# Editing a minibinder against a Coemansia chitin-binding domain protein

The target was a chitin-binding type-4 domain-containing protein from Coemansia, possibly a single domain of it: MQFSFVSIAALVGSAAAHMAINYPCPRYSPNCATKPPLPDYVGSYDVNIKNPISSLKSGETMPLCKYNQAWPQPVASWTAGQPVTVTFQPDGAAHSGGHCQFSMSYDGGKTFAVIHEELEHCFFNGPASGNQAQVLQYTFNLPQTLPASKSAIFSWSWVNASGNREFYMNCADVAISGSSSSYTGKKMTIANYPGYPTIPEFGGNSKTGLEYYTNQPSVTVTGNGGSAPAPPAAPKQGEWWQ

The starting design was a 76-residue minibinder: GINYMLMFQYAMEAFVYYEGLDSPAGKAFKEAYRALLKAYRALMEDPGSEAKKAEFEKRFREFEEAYKALLEELAQ

Folding the sequences together gives this model.
Amino acid sequence: MQFSFVSIAALVGSAAAHMAINYPCPRYSPNCATKPPLPDYVGSYDVNIKNPISSLKSGETMPLCKYNQAWPQPVASWTAGQPVTVTFQPDGAAHSGGHCQFSMSYDGGKTFAVIHEELEHCFFNGPASGNQAQVLQYTFNLPQTLPASKSAIFSWSWVNASGNREFYMNCADVAISGSSSSYTGKKMTIANYPGYPTIPEFGGNSKTGLEYYTNQPSVTVTGNGGSAPAPPAAPKQGEWWQ
Amino acid sequence: GINYMLMFQYAMEAFVYYEGLDSPAGKAFKEAYRALLKAYRALMEDPGSEAKKAEFEKRFREFEEAYKALLEELAQ
């Protein structure tokens, strides 16, 4: 069994042990391939960018995208219908795979439409167990019908197969060239997050929770002329506590 | 415990939305944000410090007061 190496790779406590995008650079990672300078109004880079945004064990929960404020400039410029390659940081813990989705939002992160999925064995070439990813990049075509935007949100989300019940999400700001007015895809799946289903540990069954991905309804995203988000309402008193 | 990142993220989003305002309330709002940002950076360098937590919380209340005043000005 290859998990002797997994024990060595589990250098618990020194770095976030999980997964994160390397390209396109997510908000506000210190460890991406083409890291933007930190804007002078942002507090700090997120040294914990690999952490999930929800863990049922710890009870900690962050908003979808974790950060709702975009980079001041997009970190990539993509064209509808063309291939893109998304890369992941190499030193993460891939938790025996699971379900990944790649999604777009044109409304500041309120609605996400799926543009690509790696279900069952994300980060692996097939059935696997352990934390050492075998796949750290994915190339896929953007839908031809993606609308143009000066800055849309591209997201990666992940439900890990083994370990704690967690939901991972990174968001990156990308410019899209395209000629269509709307794109329709599956609504992004959310699980292991308050108010959403819990997907149990897979226990070697890669199809665990797959019904929550195959049964999702469609959602339509439209071009976002003037899409800068309004300020969020303040969280209710007590929501600062976790 | 208190989620200081969530508090700061709320403030940062409001700052980016209103940073172009140069009225007296707008200037006071931006000054309160800059003080809060300084306190947040200090806290992130020493996250266990009760003194830096208290300073952040103080600056956050001052920010909320300045933000409320700005919104009241805009509603006139």
């Amino acid at each position: 069994m290859q998990f002797s190496f997994v024990s060595i790779a589990a250098l618990v406590g020194s770095a976030a042990a999980h997964m994160a995008i390397n390209y396109p650079c997510p908000r506000y990672s210190p460890n991406c391939a083409t890291k933007p300078p930190l804007p002078d109004y942002v507090g700090s880079y997120d040294v914990n960018i690999k952490n999930p945004i929800s863990s049922l064990k710890s009870g900690e929960t962050m908003p979808l995208c974790k950060y709702n404020q975009a980079w001041p400039q997009p970190v990539a410029s993509w064209t509808a219908g063309q291939p893109v390659t998304v890369t992941f940081q190499p030193d993460g813990a891939a938790h025996s795979g699971g379900h990944c989705q790649f999604s777009m939002s044109y409304d500041g992160g309120k609605t996400f439409a799926v543009i690509h999925e790696e279900l069952e064995h994300c980060f692996f070439n097939g059935p696997a167990s352990g934390n050492q990813a075998q796949v750290l990049q994915y190339t896929f075509n953007l839908p031809q019908t993606l609308p143009a935007s000066k800055s849309a949100i591209f997201s990666w989300s992940w439900v890990n197969a083994s370990g704690n019940r967690e939901f991972y999400m990174n968001c990156a700001d990308v410019a899209i060239s395209g000629s269509s007015s709307s794109y329709t895809g599956k609504k992004m799946t959310i699980a292991n997050y308050p108010g959403y289903p819990t997907i149990p540990e897979f226990g070697g069954n890669s199809k665990t929770g797959l019904e929550y991905y195959t049964n999702q309804p469609s959602v339509t995203v439209t071009g976002n002329g003037g899409s800068a988000p309004a300020p969020p309402a303040a969280p209710k008193q007590g929501e600062w506590w976790q | 415990g208190i989620n200081y990142m969530l508090m700061f993220q709320y403030a940062m989003e409001a700052f980016v939305y209103y940073e172009g305002l140069d009225s007296p309330a707008g200037k006071a709002f931006k000054e309160a944000y800059r003080a809060l940002l300084k306190a947040y950076r200090a806290l992130m360098e020493d996250p266990g410090s009760e003194a830096k937590k208290a300073e952040f919380e103080k600056r956050f209340r001052e920010f909320e007061e300045a933000y409320k005043a700005l919104l009241e000005e805009l509603a006139q």

The site consisted of target loops, chiefly the stretches around Tyr41 and Tyr67 and a proline-rich tail ending in Trp240, Trp241 and Gln242. The binder's first helix touched all three. Its N-terminal loop lay against the end of the tail, its second helix met target Asp40 through Gly43, and its third reached target Trp240.

All structures and binding outcomes here were predicted from modelled interfaces, and none was measured. Each edit changed a binder residue in the running best, against which the new design was then judged.

## p.Ala14Leu

Ala14, in the binder's first helix, only grazed target Pro231. With leucine there, the design ranked higher and became the running best.

Leu14 rested against target Pro232. Elsewhere, binder Tyr17 gained a hydrogen bond to the backbone of target Pro229, while binder Asn3 and Leu6 gained packing against target Trp240 and Pro235, respectively. The larger nonpolar side chain probably filled space beside the proline rings.

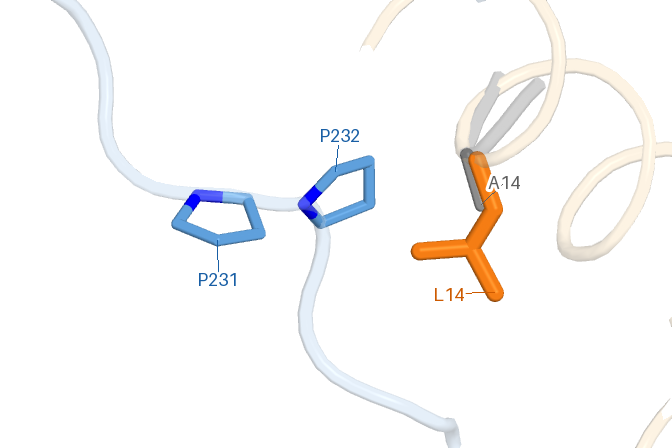
The p.Ala14Leu edit, with the old side chain in gray, the new one in orange, and target Pro231 and Pro232 in blue. In every panel, a dashed line is a polar contact in that particular model; the description keeps to bonds found in a majority of the models.

## p.Glu45Phe

In the second helix, binder Glu45 made marginal contact with target Met1. Phenylalanine was predicted to bind worse and was dropped.

The ring found no lasting partner, and packing was lost between binder Asn3 and target Gln242 and between binder Leu6 and target Pro235. The local contacts did not explain these remote losses.

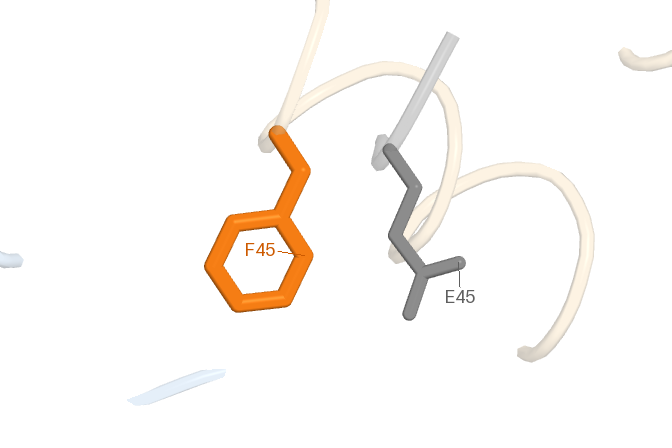
The p.Glu45Phe edit, with no target residue near enough to draw.

## p.Leu37Thr

Binder Leu37, also in the second helix, leaned on target Tyr41. Predicted affinity decreased sharply with threonine, so leucine stayed.

The design could not be placed reliably on the target. Threonine is shorter, more polar and less suited to helices, so it may have supported the tyrosine ring poorly.

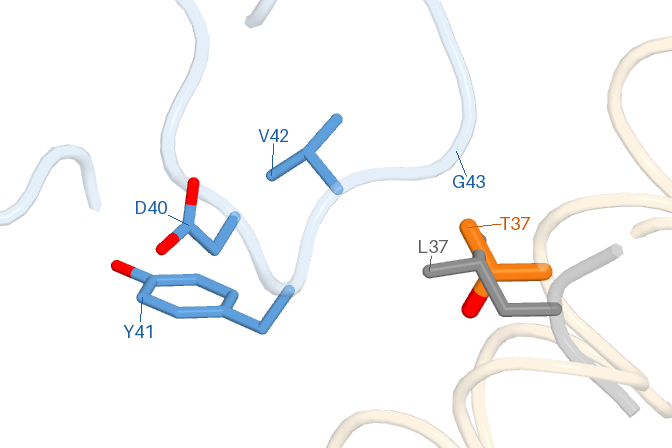
The p.Leu37Thr edit with target Asp40, Tyr41, Val42 and Gly43.

## p.Tyr33Met

From the same helix, binder Tyr33 both packed against target Tyr41 and hydrogen-bonded to its backbone. The methionine design ranked far lower and was discarded.

No dependable binding arrangement emerged. Methionine is nonpolar but has neither a flat ring nor a hydroxyl, and probably could not reproduce tyrosine's dual role.

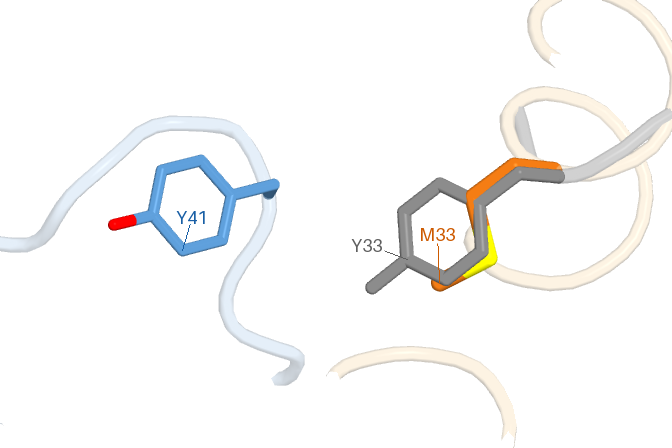
The p.Tyr33Met variant laid onto the earlier design's pose, with target Tyr41.

## p.Gln9Asn

Binder Gln9, in the first helix, hydrogen-bonded to the backbone of target Lys66 and Asn68 and lay against target Tyr67. Shortening it to asparagine was expected to enhance affinity greatly. This design, which also carried p.Ala14Leu, became the running best.

Asn9 kept the Tyr67 contact but lost the hydrogen bonds, while binder Asn3 gained one to target Gln242. The shorter amide may have let the binder settle more comfortably, although the contacts alone did not explain so large a gain.

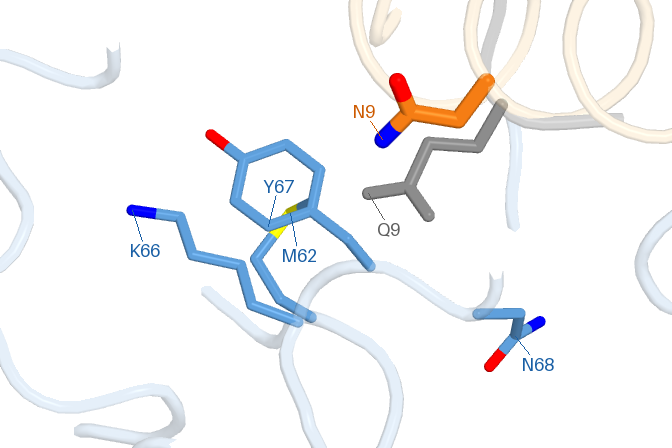
The p.Gln9Asn edit with target Met62, Lys66, Tyr67 and Asn68.

## p.Met5Glu

Near the start of the first helix, binder Met5 nestled against target Met62 and Tyr67. Glutamate was predicted to be damaging and was not kept.

Glu5 still touched Met62, formed a salt bridge with target Lys66 and hydrogen-bonded to Tyr67, but it also sat near target Asp46. Repulsion between the acids, plus the cost of stripping water from a charge, plausibly outweighed the new bonds.

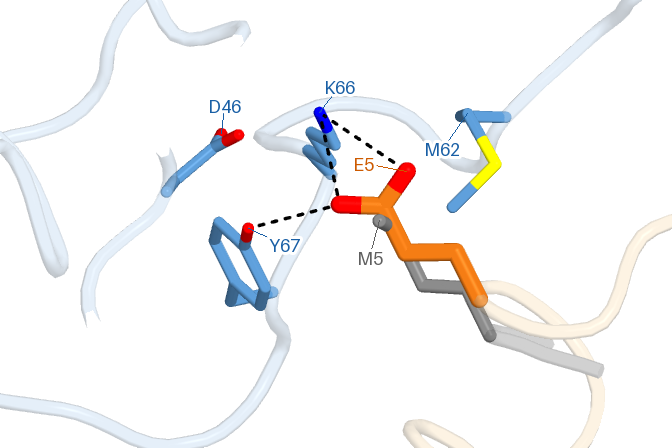
The p.Met5Glu edit with target Asp46, Met62, Lys66 and Tyr67.

## p.Glu19Arg

Binder Glu19, late in the first helix, had no consistent target partner. Reversing its charge gave a design that ranked far lower and was set aside.

Arg19 made a salt bridge with target Asp40 and touched target Tyr41, but the binder shifted. Its Asn9 gained hydrogen bonds to target Lys66 and Asn68, while its Gly1 and Asn3 lost theirs to the target's tail. The new attraction may have pulled the binder off a more valuable attachment.

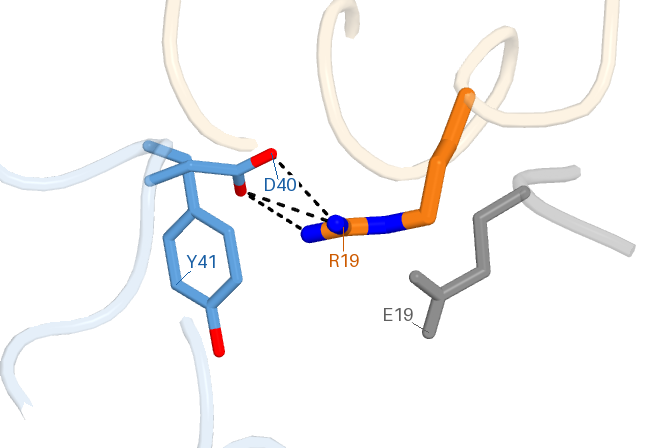
The p.Glu19Arg edit with target Asp40 and Tyr41.

## p.Tyr33Trp

Binder Tyr33, with its packing and hydrogen bond to target Tyr41, was next exchanged for a larger aromatic. The design was predicted to bind far worse, and tyrosine remained.

Trp33 still touched Tyr41 but made no hydrogen bond, and binder Leu37 lost contact with that same residue. An aromatic ring alone was apparently insufficient, and the extra bulk may have crowded out the leucine.

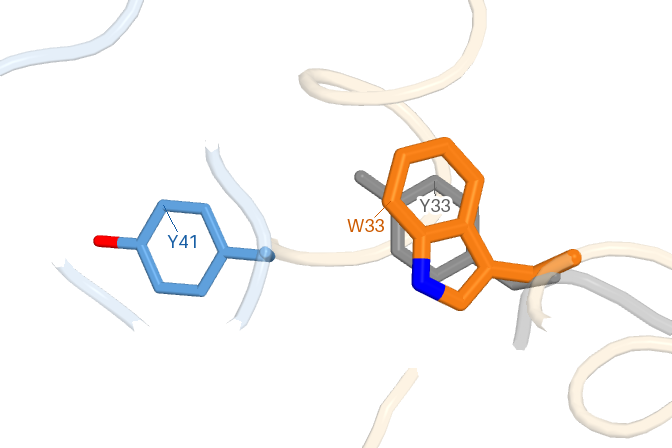
The p.Tyr33Trp edit with target Tyr41.

## p.Tyr10Ile

From the first helix, binder Tyr10 spanned target Ala233, Ala234, Pro235 and Trp240. Isoleucine was expected to reduce affinity and was not adopted.

Ile10 reached only Pro235 and Trp240. Binder Met7, Glu57 and Phe60 picked up target Trp241, but binder Gly1 and Asn3 lost their hydrogen bonds to the tail. The broad ring had probably helped hold the tail in position.

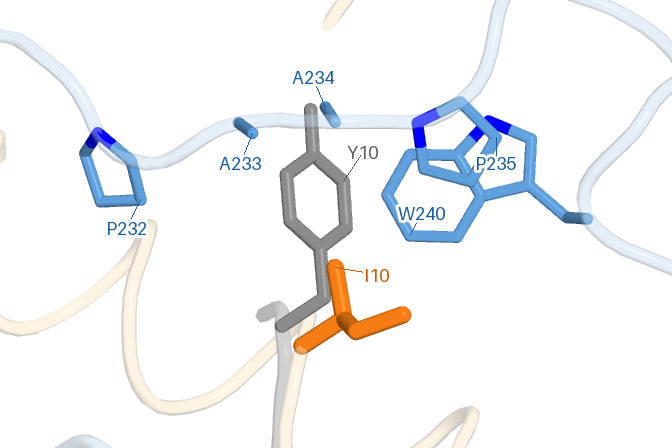
The p.Tyr10Ile edit with target Pro232 through Pro235 and Trp240.

## p.Leu37Met

Binder Leu37, which touched target Tyr41, was changed to methionine. The edit was predicted to be tolerated, ranking about level, and the running best stood.

Met37 contacted target Tyr41, Val42 and Gly43. Binder Met5 and Asn9 gained contacts, whereas binder Phe8 and Tyr40 left target Gly43 and binder Asn3 lost its hydrogen bond to target Gln242. Unlike threonine, methionine seemed long and nonpolar enough to stand in for leucine.

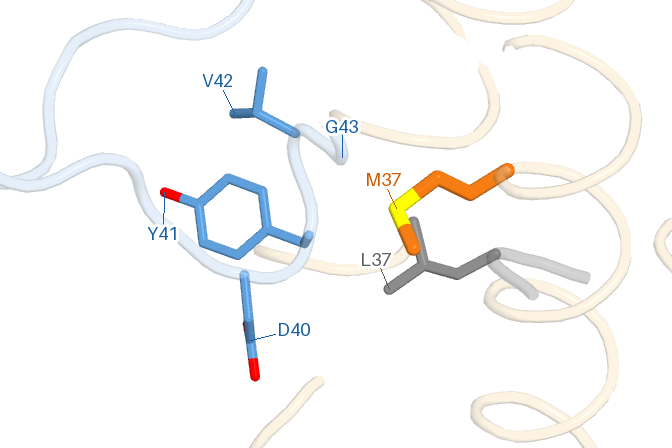
The p.Leu37Met edit with target Asp40, Tyr41, Val42 and Gly43.

## p.Gly1Glu

The binder's N-terminal Gly1 shared a backbone-to-backbone hydrogen bond with target Gln242. Predicted affinity was essentially unchanged with glutamate, which was not carried forward.

Glu1 made the same bond, presumably because it required no particular side chain.

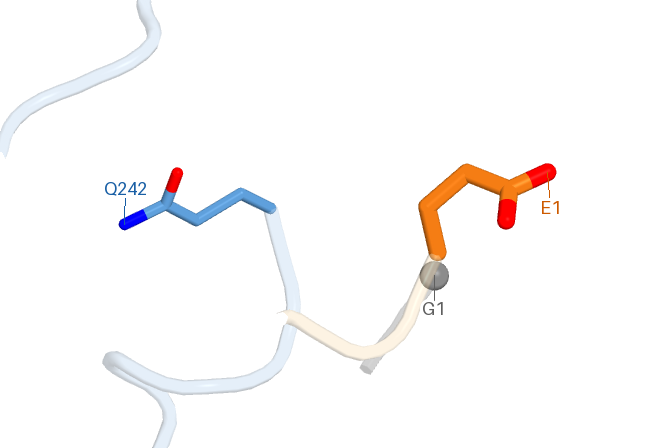
The p.Gly1Glu edit with target Gln242.

## p.Tyr33Val

Valine replaced binder Tyr33, the packing and hydrogen-bonding partner of target Tyr41. This was predicted to be severely damaging and was rejected.

As with methionine, the binder's placement was uncertain. Together, the replacements suggested that this position needed tyrosine's particular combination of ring and hydroxyl.

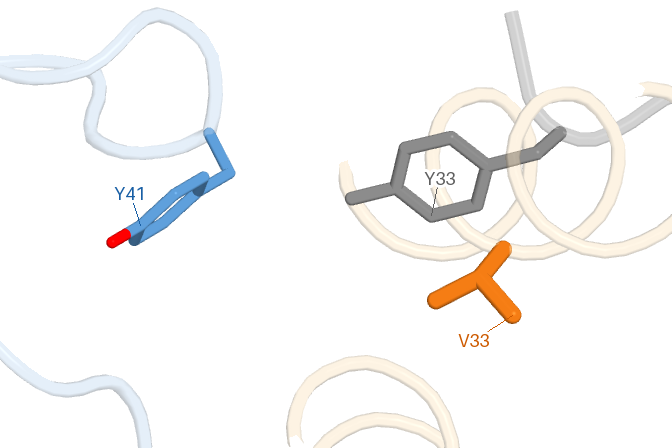
The p.Tyr33Val edit with target Tyr41.

## p.Asn3Asp

In the N-terminal loop, binder Asn3 paired backbones with target Trp240, hydrogen-bonded to target Gln242 and packed against both. The aspartate design ranked far lower, so asparagine stayed.

Asp3 kept the Trp240 contacts but lost Gln242, while binder Met7 gained target Trp241. Aspartate's charged side chain cannot donate a hydrogen bond, which may explain why a similar shape did not suffice.

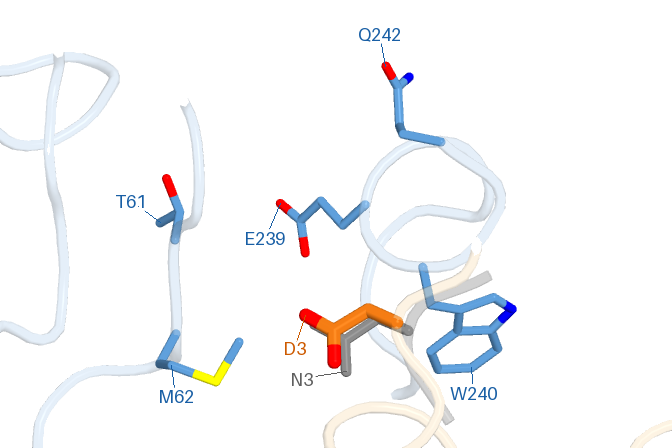
The p.Asn3Asp edit with target Thr61, Met62, Glu239, Trp240 and Gln242.

## p.Phe60Arg

Binder Phe60, in the third helix, rested on target Trp240. Arginine was expected to reduce affinity greatly and was dropped.

Arg60 touched target Trp240 and Trp241, but binder Gly1 and Asn3 lost their backbone pairing with the tail, and binder Ile2 lost Trp241. The long, charged side chain probably rearranged the tryptophans at the expense of the N-terminal loop.

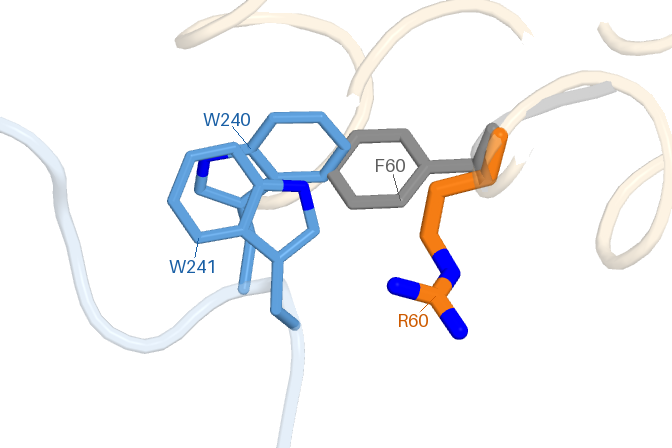
The p.Phe60Arg edit, with the old binder laid onto the new pose beside target Trp240 and Trp241.

## p.Tyr17Val

Binder Tyr17, in the first helix, lay along target Pro229 through Pro232 and hydrogen-bonded to the Pro229 backbone. With valine, predicted affinity decreased steeply, and the running best stood.

Val17 held no stable contact. Binder Tyr18 also lost target Pro231, and binder Asn3 lost target Gln242. Aromatic rings stack well on prolines, and valine was probably too short to reach them.

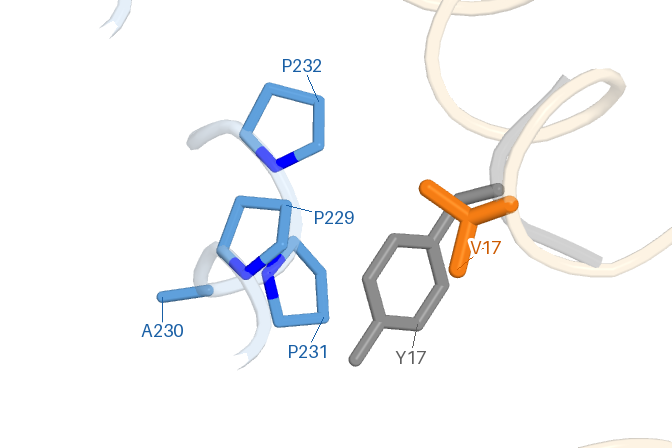
The p.Tyr17Val edit with target Pro229, Ala230, Pro231 and Pro232.

## p.Tyr17Glu

The same binder tyrosine, covering target Pro229 through Pro232, was changed to glutamate. This design ranked lower and was not kept.

Glu17 touched only target Pro231, which binder Tyr18 again lost. Glutamate's greater reach and better fit to a helix may explain why it cost less than valine.

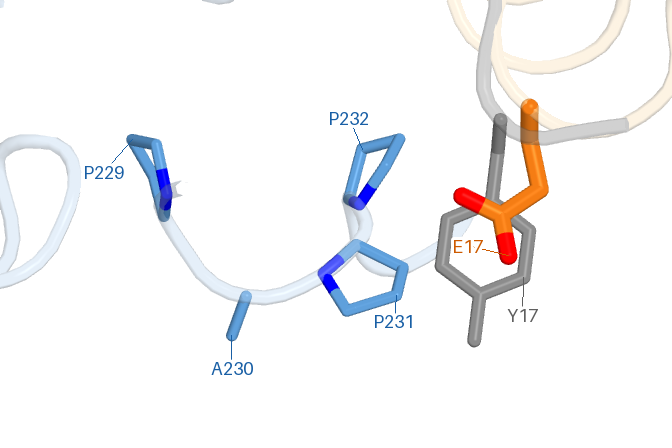
The p.Tyr17Glu edit with target Pro229, Ala230, Pro231 and Pro232.

## The final design

The overall best carried p.Gln9Asn and p.Ala14Leu. It ranked far higher than the start, and its interface was predicted with confidence.

Final sequence: GINYMLMFNYAMELFVYYEGLDSPAGKAFKEAYRALLKAYRALMEDPGSEAKKAEFEKRFREFEEAYKALLEELAQ

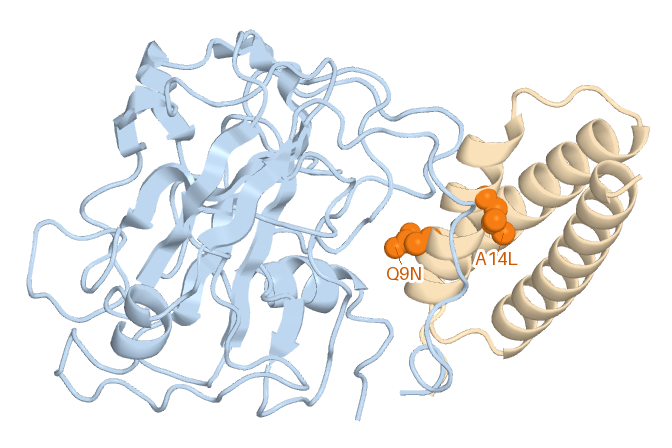
The whole final complex, with the target in pale blue, the binder in pale orange, and the side chains changed by p.Gln9Asn and p.Ala14Leu as orange spheres.

## What the predictions favored

Along the target's tail, the predictions favored aromatic and nonpolar binder side chains: Tyr10, Leu14 and Tyr17 against the proline-rich stretch, and Phe60 against target Trp240. They also favored a neutral amide at binder position 3 and intact backbone pairing with the tail's end, while position 1 accepted glutamate.

Beside target Tyr41, they favored tyrosine at binder position 33 and leucine or methionine at 37. Beside target Tyr67, they preferred nonpolar methionine at binder position 5 and the shorter amide, asparagine, at 9.

They argued against replacing binder Tyr10, Tyr17 or Tyr33, placing a short polar residue at 37, adding the tested charges at 3, 5 or 60, and putting arginine at 19 or phenylalanine at 45. A new salt bridge was not enough when it came with a nearby like charge or with lost hydrogen bonds to the target's tail.